# A nanobody against Regulator of G-protein signaling 1

Let's begin with the surface the binder covered: a patch of helices and loops on Regulator of G-protein signaling 1, from elapid snakes. It offered a phenylalanine, a valine and leucines for hydrophobic contact, two amides for hydrogen bonds, and charges of both signs.

Here is the target: FGTHCFWYSSYLLEPINYEQREAFREFLKSEFSDENIEFWLACEDYRKTQADCLHSKAEKIYQEFVKLDAKKQVNIDFHVRKSVAKKVQDPTPSSFDEVQRLIYVLMERDSYPRFLKSQHYHNLLNKVQSNCLK

And the starting nanobody: QVQLQESGGGLVQPGGSLRLSCAASGSIGRILNMGWYRQAPGKQREPVAISTSSGITKYAEPVKGRFTISRDNAQNKVYLQMNSLKPEDTAVYYCWLLQLLDLTRSWGQGTQVTVSS

The two are predicted to dock like this:
């Protein structure tokens, strides 16, 4: 089955992708894992951040998603968490790239196949098809 | 590669309690998540509870305050304590885990829970 993951592209960040992103977010919320897409999007925004704002944004992402008592903690192992904690102390535009890729692969291999079989996805298809006919 | 075996299901009256257990064996590496799904007759399998590798627990709204997930990382076991059971909790309960290297969920065979007067 040759499936293009529609959120690989900039579709998740553009207006026409809003409903696609929200349907997947609601599916992830139903599975207790919507922090994964929120983290991924935060890392996308971080990569575009100006140099003088990198440190403050990196700290915000760490506090919200990565530290042990984070409200929206993403599920990563101890070694990855320790690596991110070090990178946040002297951040670059690429500081979250590795962990962002791990979270992306998790969603692609675990969550996305179930999303494609979900009512969330079927509702999305009906909505998009109706809009195209108009 | 990884085998999961649930136990502890059965018939219980409304308001009663059950404790489900799930033991993982086989080729076990780094486990990220363990958790429970359930499937009621005629319905899709739905999530119940998750326990992350860092000890965070999350619950579906219908079971919050009544169910408690716990895990024993040394023995690769996960438990679901179910209190104040309702007829709506009647389902086959499936244990699952997600490993870092595999990135696909391993599932148990399920254990029946029936809540009926």

Every structure and change in binding I'll describe was computed, and none was measured. Numbering runs sequentially along each chain, without an antibody scheme. A script chose the nanobody mutations, and each mutant was built on and compared with the best design so far, the baseline.

## Arg30 to Leu

In CDR1, Arg30 formed a salt bridge with target Asp77 and lay against target His79, sharing a hydrogen bond. With leucine, predicted binding was reduced. The mutant could not be placed reliably, but losing the charge pair was a likely cost.

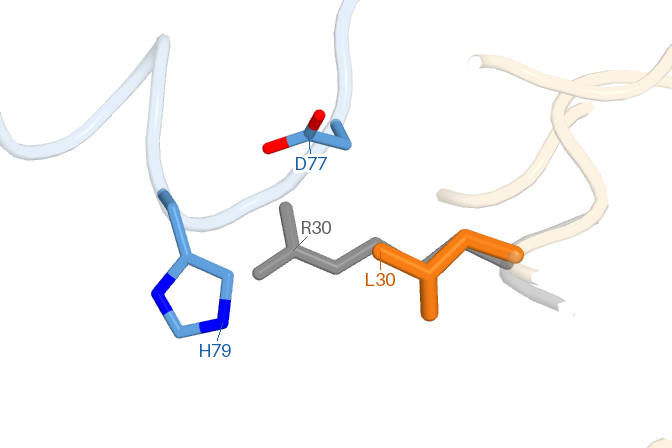
Arg30 to Leu near target Asp77 and His79, with the old side chain gray, the new orange and the target blue. Only one of the repeated predictions is pictured each time, with dashes for its possible hydrogen bonds; a bond that most other predictions lack is treated as absent in the text.

## Tyr59 to Leu and Arg105 to Lys

Tyr59 in CDR2 grazed target Phe32. Arg105 in CDR3 formed salt bridges with target Glu31 and Asp110, close to the target's like-charged Arg114. Computed binding went down sharply, and the pose was uncertain. Lysine kept the charge but perhaps could not span both acids, though either mutation might have been responsible.

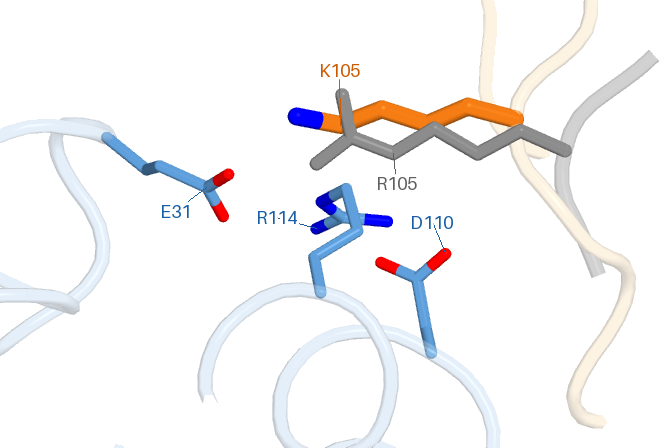
Arg105 to Lys near target Glu31, Asp110 and Arg114.

## Ser53 to Asn and Gln99 to Glu

Ser53 in CDR2 brushed target Asn75 and Ile76, while Gln99 in CDR3 had no consistent partner. This mutant outperformed the baseline in silico and replaced it. Asn53 lightly touched target Ile76, Asp77, Phe78 and Arg81, and Glu99 remained unengaged. Those faint contacts did not establish which mutation helped, or why.

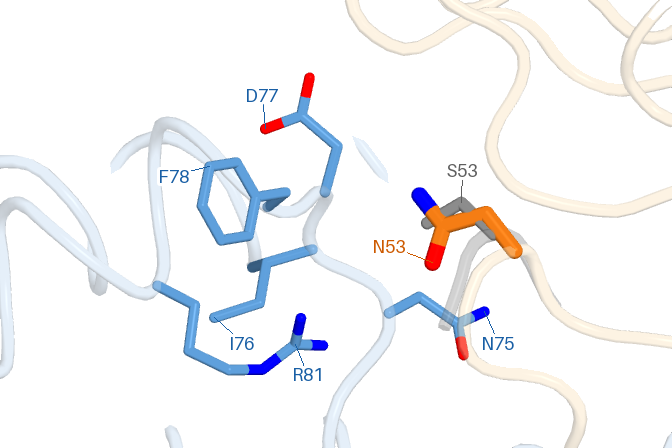
Ser53 to Asn near target Asn75 through Phe78 and Arg81.

## Ile50 to Thr and Asn53 to Trp

Within CDR2, Ile50 rested on target Phe32, and Asn53 skimmed the region around target Asp77. The pair was computed to be very unfavorable, with no dependable pose. Threonine may have weakened the hydrophobic contact, or tryptophan may have been too bulky.

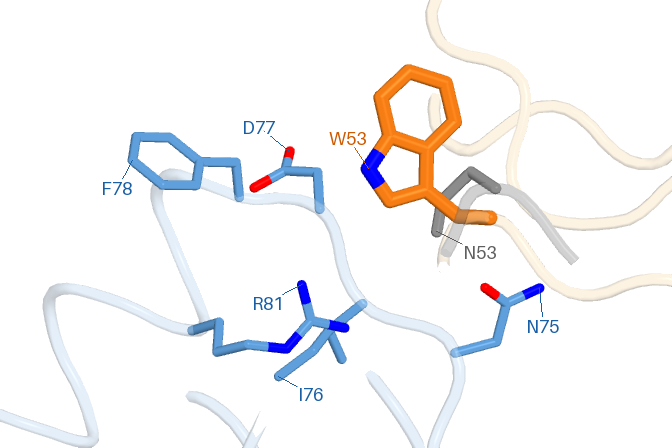
Asn53 to Trp near target Asn75 through Phe78 and Arg81.

## Asn33 to Lys and Ser54 to Ala

Asn33 in CDR1 just reached target Asn75, and Ser54 in CDR2 hydrogen-bonded to target Gln73. Predicted binding was greatly reduced, and the new contacts were unresolved. Alanine lacks serine's hydroxyl and lysine adds length and charge, so either could have hurt.

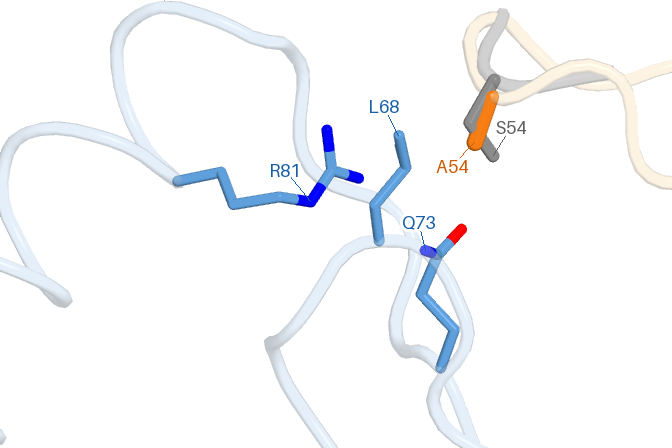
Ser54 to Ala, laid onto the baseline's pose, near target Leu68, Gln73 and Arg81.

## Leu101 to Pro

Leu101 sat in CDR3 without any lasting target contact. Computed binding went up, and proline was carried forward. It made no lasting contact either, and binder Leu32 lost its packing against target Asp77, so contacts did not explain the gain. Proline restricts the backbone and might have steadied the loop.

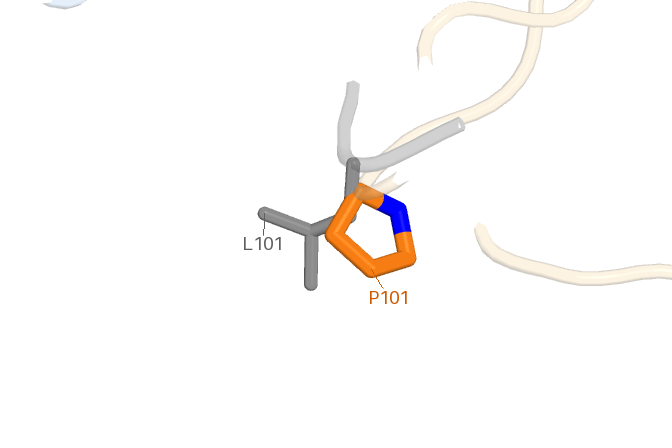
Leu101 to Pro, with no target residue near enough to draw.

## Asn53 to Leu and Ser54 to Leu

Back in CDR2, Asn53 grazed target Ile76, Asp77 and Arg81, while Ser54 hydrogen-bonded to target Gln73. The mutant was expected to be a much weaker binder. Leu53 only brushed target Asn75, and Leu54 target Gln73 and Arg81. The hydrogen bond disappeared, and binder Leu100 came off target Asp77. Two greasy side chains probably suited this largely polar patch poorly.

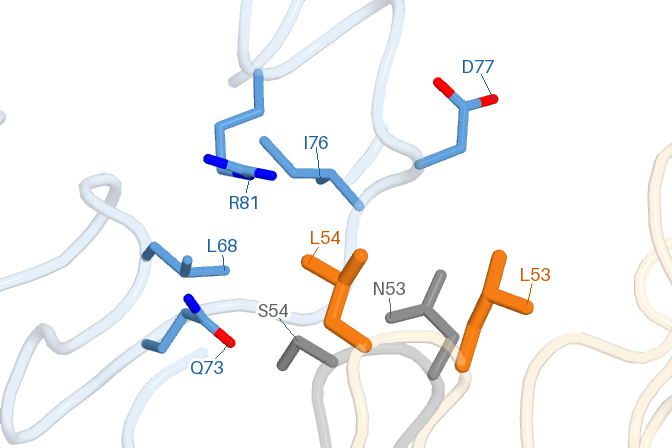
Asn53 to Leu and Ser54 to Leu near target Gln73, Ile76, Asp77 and Arg81.

## Asn53 to Tyr and Ile56 to Ser

Asn53 had those same light contacts, and Ile56, also in CDR2, leaned on target Gln73. In silico, this mutant underperformed by a wide margin. Its placement was uncertain, so I can only suggest crowding by tyrosine or lost packing with serine.

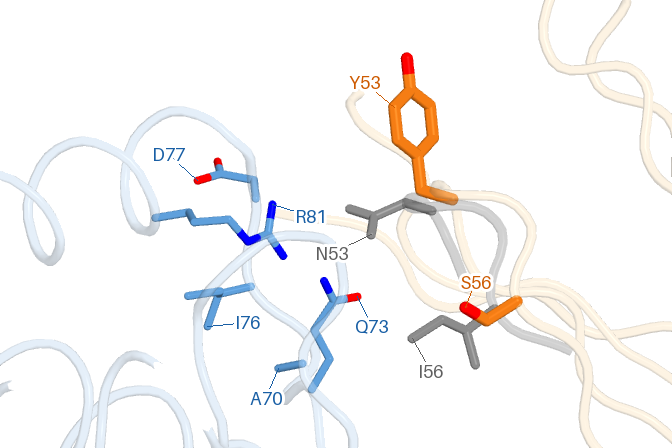
Asn53 to Tyr and Ile56 to Ser near target Gln73, Ile76, Asp77 and Arg81.

## Ser54 to Glu and Lys58 to Asn

Ser54 hydrogen-bonded to target Gln73. Its CDR2 neighbor Lys58 lay against target Phe32, hydrogen-bonded to that residue's backbone and paired with target Glu35. Computed binding went down. Glu54 packed against target Leu68, Gln73 and Arg81, even forming a salt bridge with the arginine, while Asn58 kept only the packing. The new contacts apparently did not repay the lost polar bonds.

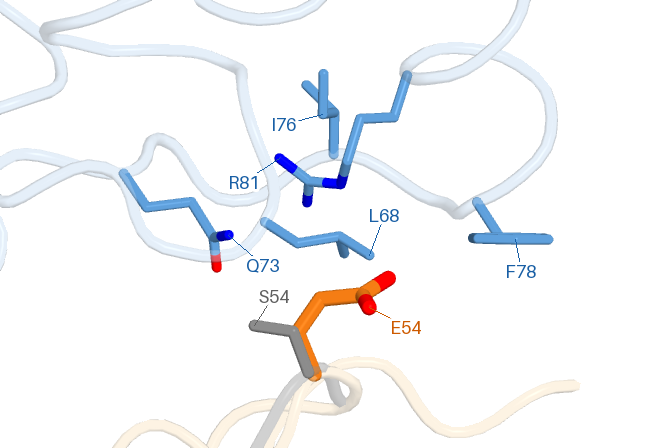
Ser54 to Glu near target Leu68, Gln73 and Arg81.

## Lys58 to Arg and Arg105 to Pro

Lys58 held target Phe32 and Glu35, and Arg105 now paired with target Asp110. Together, the mutations were computed to be strongly unfavorable, leaving no trustworthy pose. Proline cannot form a salt bridge and might have distorted CDR3, although the larger arginine at 58 could also have contributed.

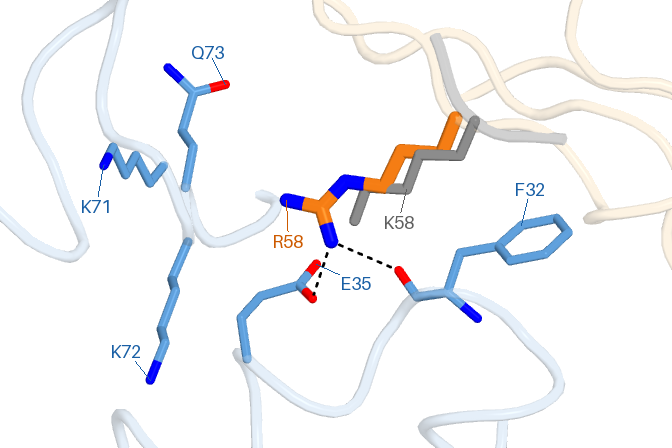
Lys58 to Arg near target Phe32, Glu35, Lys71 and Lys72.

## Leu98 to Arg

Leu98 in CDR3 sat against target Asp110. Predicted binding was greatly reduced, and the complex could not be modelled with confidence. A nearby acid did not guarantee a useful charge pair: arginine may have been too long, or too costly to bury.

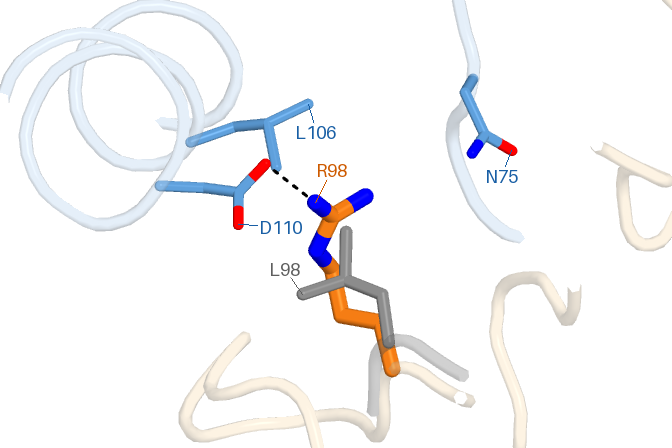
Leu98 to Arg near target Asn75, Leu106 and Asp110.

## Arg30 to His

Arg30 in CDR1 still formed its salt bridge with target Asp77. The histidine mutant underperformed in silico, and its ring only grazed that acid. Histidine is shorter and mostly neutral, so, like leucine earlier, it probably lacked the necessary reach and charge.

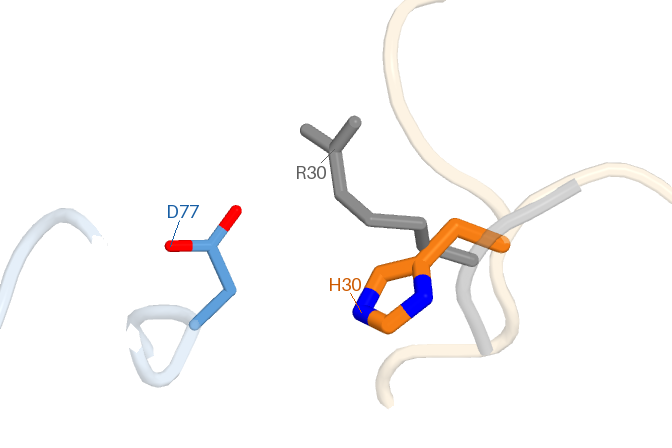
Arg30 to His beside target Asp77.

## Asn33 to Ser

In this baseline, Asn33 in CDR1 hydrogen-bonded to target Asn75. Predicted binding was improved, and serine joined the baseline. Ser33 touched target Asn75 only lightly, but binder Asn53 gained a backbone hydrogen bond to it. The smaller side chain may have let CDR2 settle against the target loop.

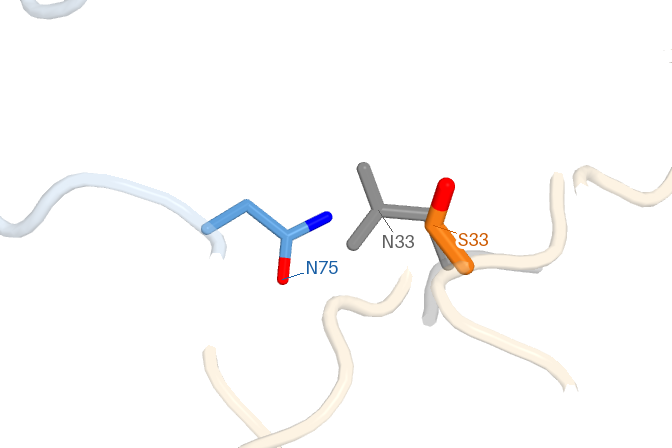
Asn33 to Ser beside target Asn75.

## Leu32 to Arg

Next door, Leu32 now nestled against target Asn75 and Ile76. With arginine, computed binding went down steeply. Arg32 hydrogen-bonded to the backbone of target Asn75 and lay against it and target Leu106, but binder Asn53 lost its backbone bond. Accommodating arginine likely disturbed the surrounding fit.

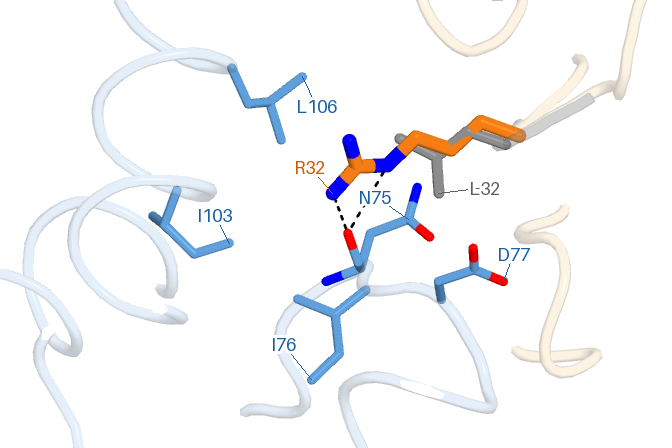
Leu32 to Arg near target Asn75, Ile76 and Leu106.

## Ile56 to Leu

Ile56 in CDR2 rested against target Gln73. Predicted binding was essentially unchanged, so isoleucine stayed. Leucine made lighter contact with the same residue, suggesting some tolerance for a different hydrophobic shape.

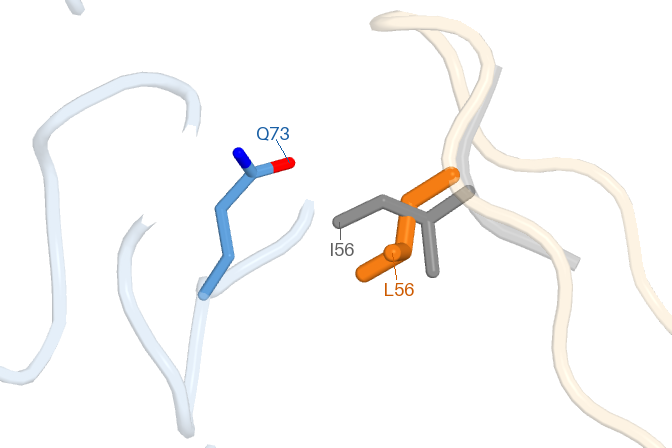
Ile56 to Leu beside target Gln73.

## Tyr59 to Asn and Leu100 to Gly

Tyr59 in CDR2 brushed target Phe32, and Leu100 in CDR3 lay against target Asp77. This mutant was expected to be a weaker binder. Asn59 kept the glancing contact, but Gly100 had no steady partner. Binder Leu32 also lost its packing, and binder Asn53 its backbone bond. Glycine might have loosened CDR3 and its neighbors, though its effect was not isolated.

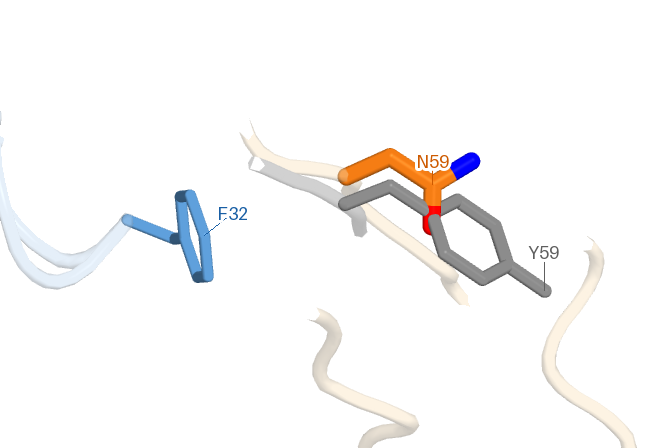
Tyr59 to Asn beside target Phe32.

## Asn33 to Ser, Ser53 to Asn, Gln99 to Glu and Leu101 to Pro

These four mutations gave the best design, which far outperformed the start in silico and had a confidently predicted interface.

Here is its sequence: QVQLQESGGGLVQPGGSLRLSCAASGSIGRILSMGWYRQAPGKQREPVAISTNSGITKYAEPVKGRFTISRDNAQNKVYLQMNSLKPEDTAVYYCWLLELPDLTRSWGQGTQVTVSS

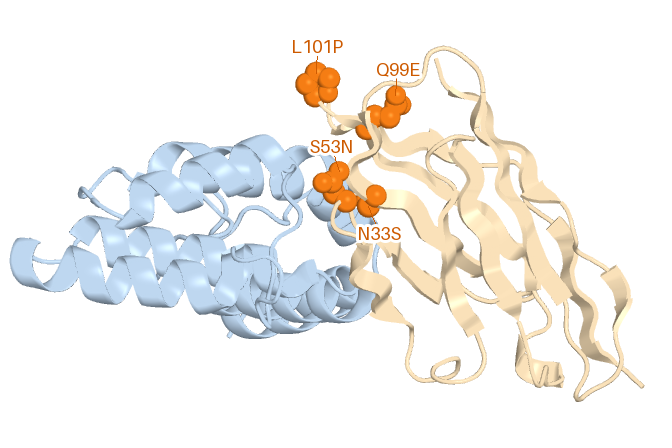
The final complex, with the target pale blue, the binder pale orange and the mutated side chains as orange spheres.

So what did this target want? The predictions favored long, positive binder side chains facing its acids: Arg30 at target Asp77, Lys58 at target Glu35 and Arg105 at target Asp110. Of these, only Arg30 was mutated alone.

They also favored nonpolar packing. Binder Pro47, Ile50 and Ala60 gathered around target Phe32, and binder Leu103 met target Val105, Leu106 and Arg109, although none was tested individually. Binder positions 32 and 98 preferred leucine to arginine, position 56 accepted isoleucine or leucine, and proline at 101 helped without a steady contact.

Along the target loop from Gln73 to Asp77, the predictions favored small polar binder residues: Ser33 and, on the evidence of paired mutations, Asn53 and Ser54. They argued against bulky replacements there, against removing the salt bridges, and against trading a well-packed leucine for arginine, even beside an acid.